The starting design is a 91-residue helical minibinder modelled against the plant B3 domain-containing transcription factor LEC2. Its first helix lies across the target's strands and neighbouring loops, and the loop and second helix that follow meet one edge of this surface. All structures here are computed, and every outcome reflects a prediction about the interface rather than a measured affinity.

Target sequence: MSTFDNKKLRVLCEKELKNSDVGSLGRIVLPKRDAEANLPKLSDKEGIVVQMRDVFSMQSWSFKYKFWSNNKSRMYVLENTGEFVKQNGAEIGDFLTIYEDESKNLYFAMNGNSGLEHHHHHH

Starting binder sequence: MEETLEDILEAITMNIEPAIMFVERIANGDDDVEYTKEDYEKYRRGLEIMLAIIREAIRLGINREEMEAYERELLNSLRLIDKLIKNAEKQ

Backbone model:
């Protein structure tokens, strides 16, 4: 039995990682639809700091959450993700899932495309 | 001088990452907005300008490691946008 089984977590966002998300840019693009529906509304381009806990390790991470615009669309991003990607062993095709609990605390899970072969199972 | 090479590089690097990431999202079909061939060609022109400036910075030895990383990403984005343009021409 795990702490995860005893929490009511709502999925806010699910992102399949692409080349740029795991590269040297230090940013992860979040799906526009999920961000606009479920994440805090952004009033300006400076964004906000968000804290999220890994659902498995309970380690807390802080990211800048902001958007960019190309005049046709907004792109929502988490900044300063380089150490996060490195520590989680994140690869193209992995899924980042963001959750919230009943108190609006944020959590995440990083799950492999082929199941649970991520950092929790690799050294 | 009102604008230095450093000021130009700062402005360019502020736009490089969004351009790379938008091109990737468009190429992967992950955007819910329709883009035209004209939009792709605008992206391509911007990427070429950025690449030229980054290559000049590399030649001058300004932040070489960082600029070489941007060069690699810009070349990949140009490959993606060229593919998008070619696909639009098939229509």
């Amino acid at each position: 039995m795990s702490t995860f089984d005893n929490k009511k977590l709502r999925v806010l966002c699910e992102k399949e990682l692409k080349n740029s998300d795991v590269g040297s840019l230090g940013r992860i693009v979040l799906p526009k639809r999920d961000a606009e529906a479920n994440l805090p509304k952004l009033s300006d381009k400076e964004g906000i700091v968000v804290q999220m806990r890994d659902v498995f390790s309970m380690q807390s991470w802080s990211f800048k959450y902001k958007f960019w615009s190309n005049n046709k669309s907004r792109m929502y991003v988490l900044e300063n993700t380089g150490e996060f990607v490195k520590q989680n062993g994140a690869e193209i095709g992995d899924f980042l899932t963001i959750y919230e609990d009943e108190s609006k605390n944020l959590y995440f899970a990083m799950n492999g495309n082929s199941g649970l072969e991520h950092h929790h199972h690799h050294h | 001088m009102e604008e230095t090479l450093e000021d130009i590089l700062e402005a360019i690097t502020m736009n490089i990452e969004p351009a790379i990431m938008f091109v990737e999202r468009i190429a992967n079909g992950d955007d819910d907005v329709e883009y035209t061939k004209e939009d792709y060609e605008k992206y391509r022109r911007g990427l070429e300008i950025m690449l030229a400036i980054i290559r000049e910075a590399i030649r001058l030895g300004i932040n070489r490691e960082e600029m070489e990383a941007y060069e690699r990403e810009l070349l990949n984005s140009l490959r993606l946008i060229d593919k998008l343009i070619k696909n639009a021409e098939k229509q």

At the centre of the interface, binder M21 rests against target S20, L25, R27, V29, W68 and M75, with binder P18 and F22 also touching W68. Around them, binder E17 forms a salt bridge with target R27, and binder E24 hydrogen bonds to target N19 and S20. Binder R25, D31, V33, Y35, D39 and Y43 engage the target stretch from N70 to M75. Each trial changes the binder and is compared with the baseline, the best design up to that point.

Trial 1 combines E34A and Y35F in the binder loop and is predicted to destabilize the complex greatly. E34 only grazes target K72, whereas Y35 packs against K72 and hydrogen bonds to target N70. Phenylalanine keeps the ring but lacks the hydroxyl, which may matter beside these polar residues. The variant cannot be placed reliably, however, and neither change is isolated.

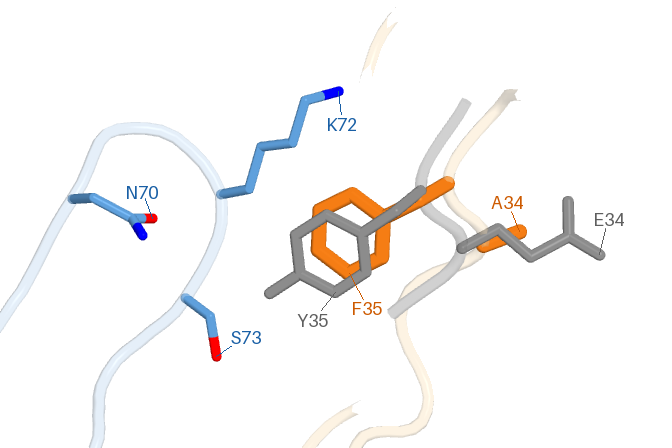
Y35F and E34A near target N70, K72 and S73, with old side chains in gray, new ones in orange and target residues in blue. Here and below, any dashes link polar atoms that lie close in one sampled model; the text follows the consensus of the predictions, so the two can differ.

In trial 2, with M21W, F22H and R25D, predicted affinity falls sharply. All three original residues touch target M75, and R25 also hydrogen bonds to target S73 and the backbone of R74. No dependable binding mode emerges. Plausibly, tryptophan is too bulky for the methionine's place, while histidine and aspartate bring polarity to a largely hydrophobic patch.

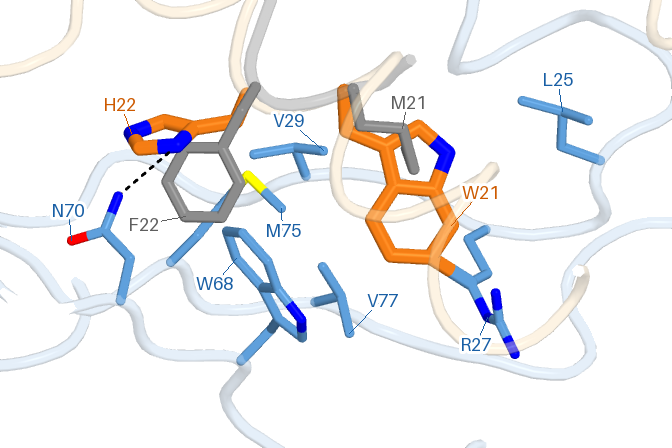
M21W and F22H beside target L25, R27, V29, W68, N70 and M75.

Trial 3 makes K90A, and predicted affinity is essentially unchanged. Neither residue makes lasting contact with the target from this position at the end of the third helix. Binder D39 gains some packing against target K72, without evident benefit, and the starting design remains the baseline.

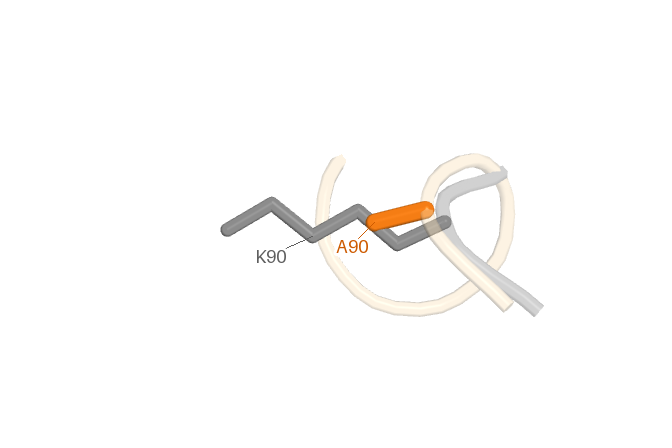
K90A, with the old binder laid onto the new pose and no target residue close enough to draw.

Trial 4 pairs M21N with F22W and leaves the predicted stability of the complex about the same. The shorter, polar asparagine retains only target W68 and M75 from the methionine's broad footprint, and binder E24 loses its backbone hydrogen bonds to target N19 and S20. Tryptophan keeps the phenylalanine's partners and adds target S73 and R74. A loss at one position may offset a gain at the other. The pair is not carried forward.

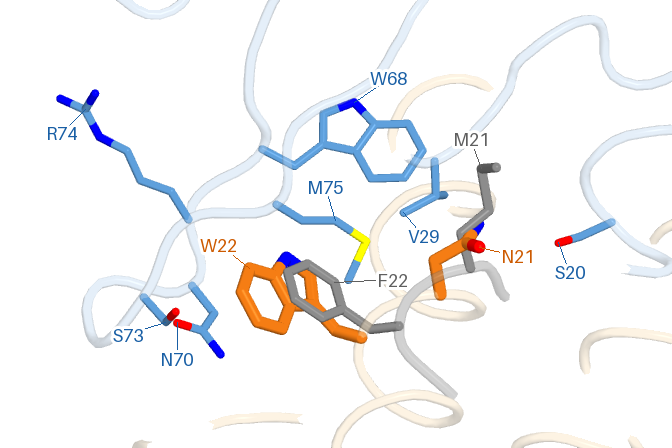
F22W and M21N among target S20, V29, W68, N70, S73, R74 and M75.

With E34Y and Y35R, trial 5 is predicted to destabilize the complex severely. The model gives no trustworthy arrangement, so the new contacts are unknown. Arginine removes the ring that lies against target K72 and could put a positive charge beside that lysine, although an effect of E34Y cannot be excluded.

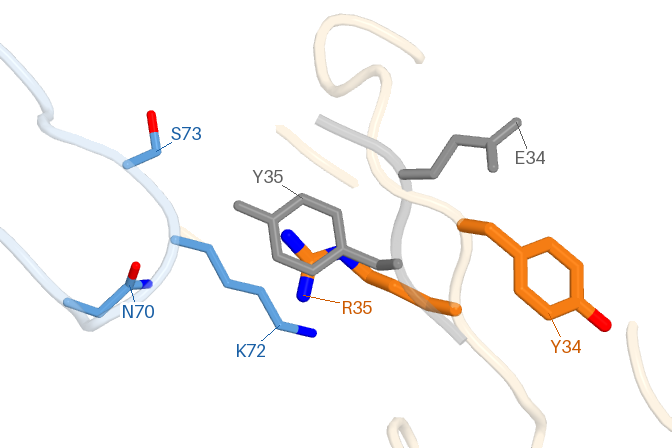
Y35R and E34Y near target N70, K72 and S73.

Trial 6 introduces F22Q and Y43S, and predicted affinity falls. Glutamine touches only target M75, giving up the ring's contacts with W68, S69 and N70. On the second helix, serine appears too short to replace the hydrogen bond from binder Y43 to target N70. Both changes withdraw contact from the same region, and either could account for the decline.

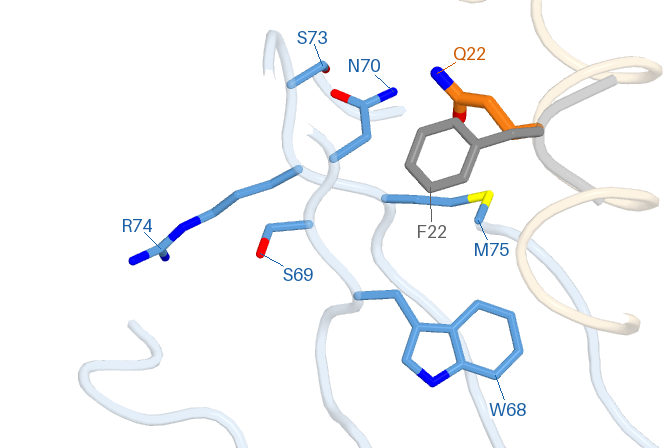
F22Q beside target W68, S69, N70, S73, R74 and M75.

F22W and E73D together, in trial 7, are predicted to stabilize the complex. The larger ring spans target S69, N70, S73, R74 and M75, though it no longer packs on W68 in this model. Binder D31 gains a salt bridge to target K32, while binder R25 loses its hydrogen bond to target S73. On the third helix, E73 only brushes target N19 and S24, and aspartate makes no persistent contact. The wider reach of tryptophan is the likelier explanation, but it is not tested alone. Both changes enter the baseline.

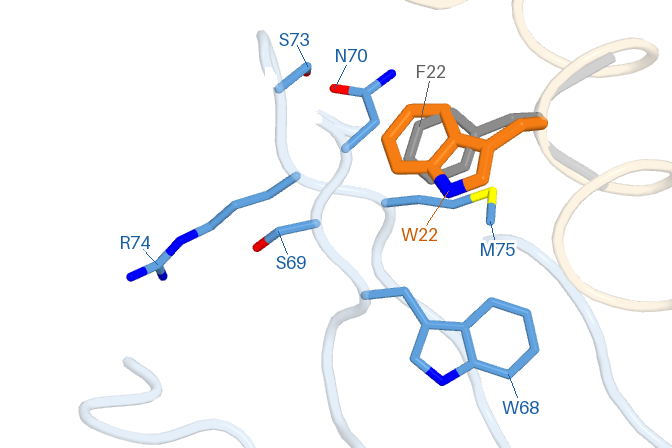
F22W beside target W68, S69, N70, S73, R74 and M75.

Trial 8 tests R25M alone, and predicted affinity rises. Arginine hydrogen bonds to the backbone of target R74 and packs against M75. Methionine gives up that bond, keeps M75 and adds contact with target K32. A neutral, flexible side chain probably suits this spot because it covers hydrophobic surface without bringing another positive charge near K32 and R74. The gain comes even though binder D32 now lies near the similarly charged target E36. R25M is retained.

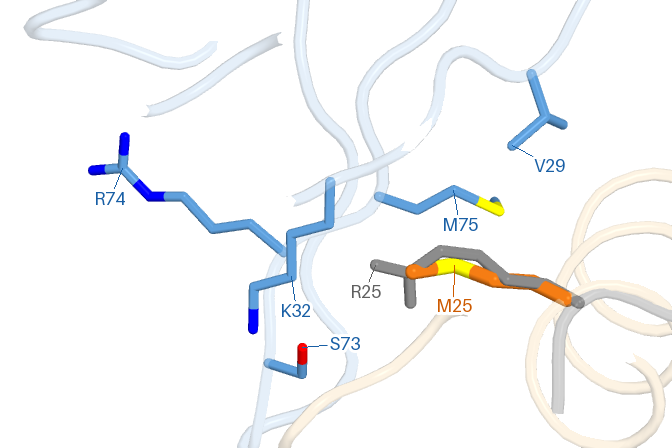
R25M among target V29, K32, S73, R74 and M75.

Trial 9 brings W22Y, E24Q and Y35H, and is predicted to destabilize the complex substantially. In the baseline, W22 covers the target surface around M75, E24 bonds to target S20 and packs against K18, and Y35 meets target N70 and K72. The changes look conservative, but they shrink two rings and remove a charge at three separate sites. With no credible pose for the variant, their effects cannot be separated.

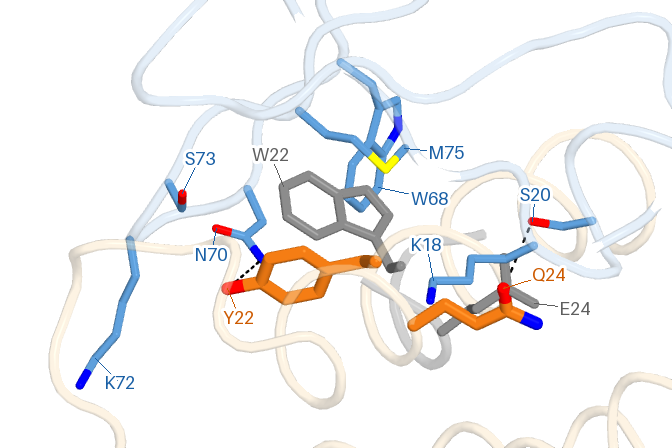
W22Y and E24Q near target K18, S20, W68, N70, K72, S73 and M75.

For E34P, in trial 10, predicted affinity holds level. Proline, like glutamate, scarcely reaches target K72, and binder D32 loses packing against target K32 at little apparent cost. The change is not kept. Tolerance of such a different residue suggests that position 35 was the more sensitive one in trials 1 and 5.

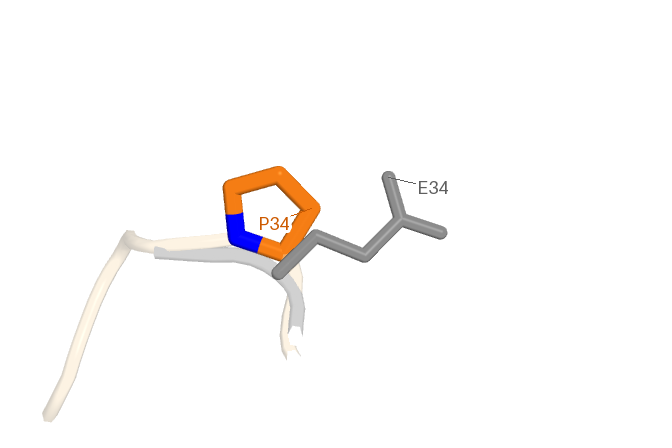
E34P, with no target residue close enough to draw.

In trial 11, V33N, Y35T and Y43H produce a steep fall in predicted affinity. The baseline uses V33 to pack against target K72 and S73, and Y35 to meet K72 and N70. The variant has no well-defined position on the target. Smaller or more polar replacements probably fit this target loop poorly, though no single change can be blamed.

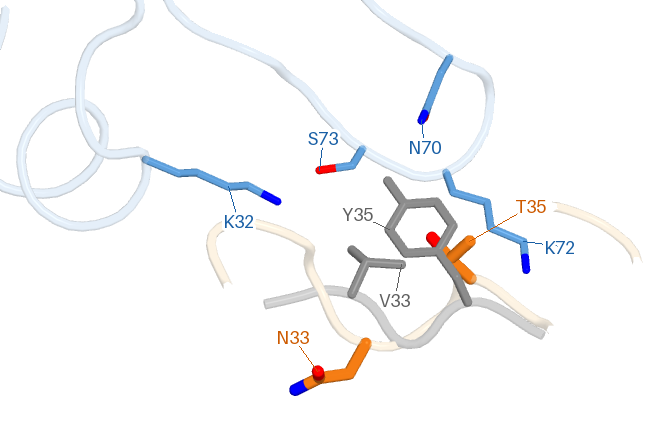
V33N and Y35T near target K32, N70, K72 and S73, with the variant laid onto the earlier design's pose.

Trial 12, comprising E17D, D39M and Y43Q, is predicted to destabilize the complex markedly. Aspartate at position 17 preserves the salt bridge to target R27 and the contact with L25. On the second helix, the salt bridge from D39 to target K72 and the hydrogen bond from Y43 to target N70 both disappear, with nothing in their place. Binder M25 also loses target K32. These losses point toward the second-helix changes.

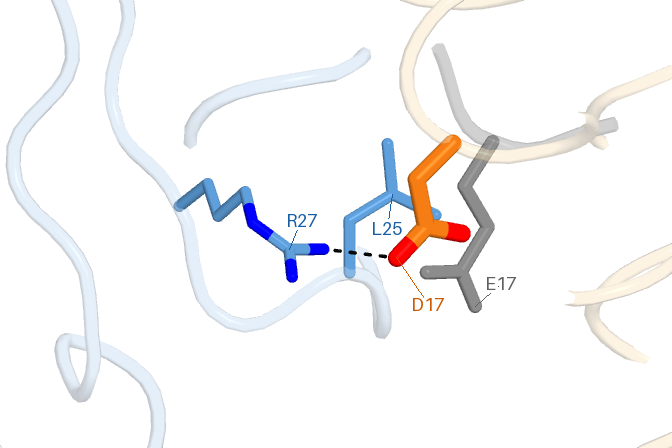
E17D beside target L25 and R27.

Predicted affinity drops far below the baseline in trial 13, with E17D, E24L and D73Y. Leucine cannot reproduce the hydrogen bonds from E24 to target S20, and tyrosine adds bulk where D73 hardly touches target N19. Either could disturb this polar edge, but the modelled placement is too uncertain to show how.

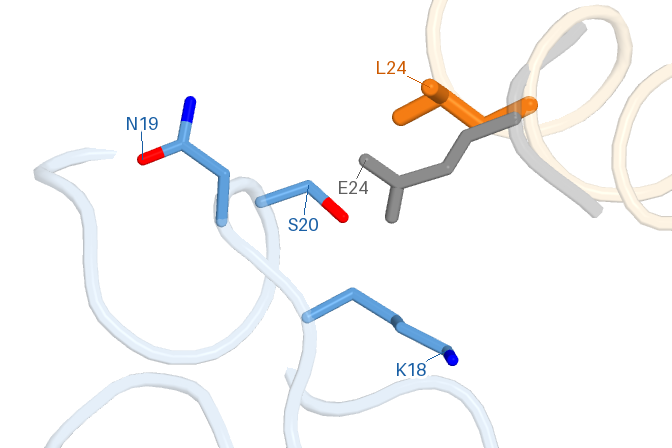
E24L near target K18, N19 and S20.

Trial 14 isolates E17D, which has no appreciable effect on predicted affinity. The shorter acid still pairs with target R27 and packs against L25, so either length appears adequate. This suggests that the accompanying changes drove the declines in trials 12 and 13. The baseline keeps E17.

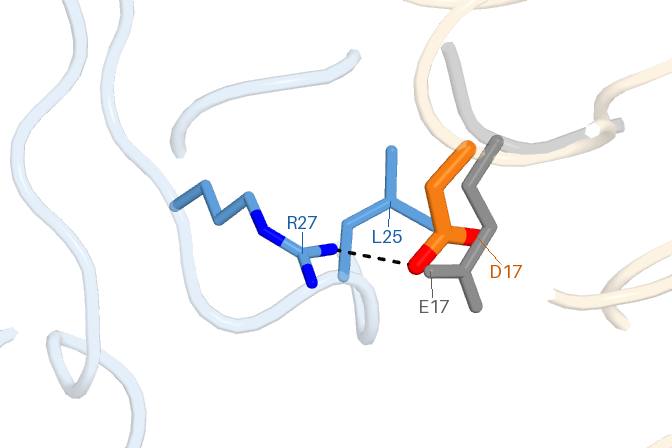
E17D beside target L25 and R27.

Trial 15 combines M14S and P18I in the first helix and is predicted to stabilize the complex. Position 14 has no regular target contact before or after, and isoleucine, like proline, packs against target W68. Binder D30 gains a backbone-to-backbone hydrogen bond with target K32, while binder M25 loses K32 and binder Y35 loses its bond to target N70. These contacts do not clearly explain the gain. Isoleucine may fit the tryptophan better or allow a more regular helix, but M14S could also contribute. Both changes are carried forward.

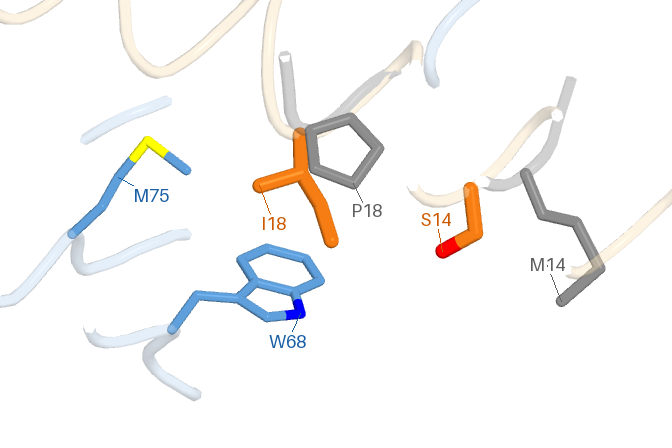
P18I and M14S near target W68 and M75.

With E24R, V33E and Y70V in trial 16, predicted affinity falls heavily. Arginine keeps a hydrogen bond to target S20 but loses the glutamate's bonds to the backbone of N19 and S20, and it places positive charge beside target K18. E33 retains the valine's contacts with target K72 and S73, while V70 gives up a marginal contact with target L25. Binder M21 loses target L25 and W68, and binder M25 loses target V29. Hydrogen bonds gained by binder E34 and Y35 do not compensate. The charge reversal may unseat the first helix, although it is not isolated.

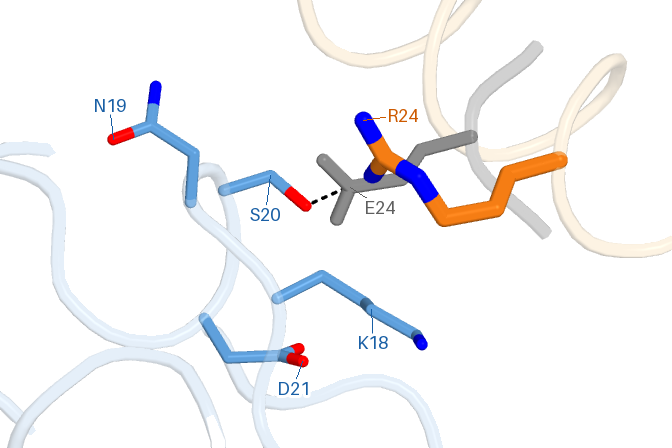
E24R beside target K18, N19, S20 and D21.

Trial 17 makes D30Y, D39W and D73M, and predicted affinity rises. Tyrosine keeps the aspartate's contact with target P31 and its backbone bond to K32, then adds packing against K15 and K18 and a hydrogen bond to the backbone of E16. W39 trades a salt bridge with target K72 for packing against it, and M73 trades a hydrogen bond to target N19 for contact with L25. Binder Y35 regains its bond to target N70, while binder D31 loses its salt bridge to target K32. Aromatic rings can lie along the hydrocarbon portion of lysine, so broader packing is a reasonable explanation for the combined gain. All three changes are kept.

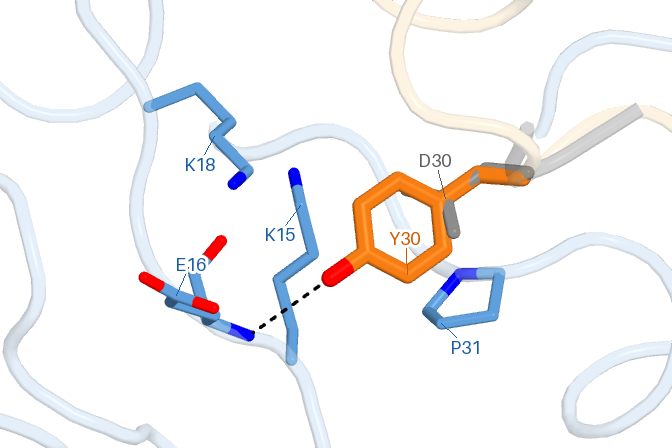
D30Y beside target K15, E16, K18 and P31.

The design from trial 17 is the best overall, with a confidently modelled interface and a predicted affinity far above that of the start. It carries M14S, P18I, F22W, R25M, D30Y, D39W and E73M relative to the starting sequence.

Final binder sequence: MEETLEDILEAITSNIEIAIMWVEMIANGYDDVEYTKEWYEKYRRGLEIMLAIIREAIRLGINREEMEAYERMLLNSLRLIDKLIKNAEKQ

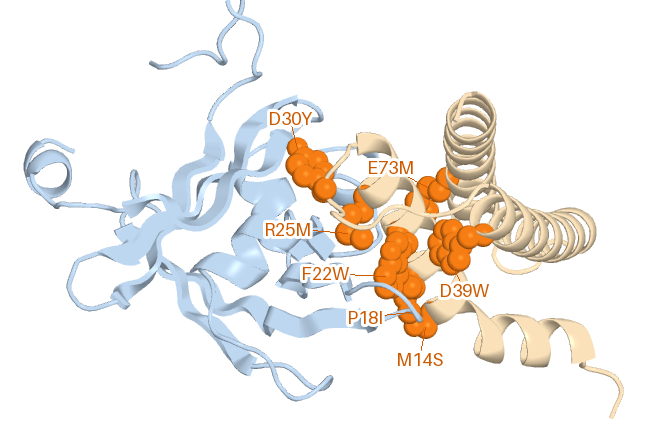
The final complex, with the target in pale blue, the binder in pale orange and side chains that differ from the start as orange spheres.

The predictions favor a hydrophobic face on the binder's first helix, with I18, M21, W22 and M25 covering target L25, V29, W68 and M75. Of these, only methionine at position 25 is shown to help on its own. At the edges, they favor an acid at binder position 17 for target R27 and glutamate at position 24 for target N19 and S20. Binder Y30 against target K15, K18 and P31, binder V33, Y35 and W39 around target K72, and binder M73 against target L25 complete the favored pattern. Binder positions 34 and 90 tolerate the single changes tried.

The predictions disfavor designs that put polar side chains in place of the ring at position 22, or that replace E24, Y35 or Y43. Those cautions come from combined changes, so they identify sensitive regions more securely than individual requirements.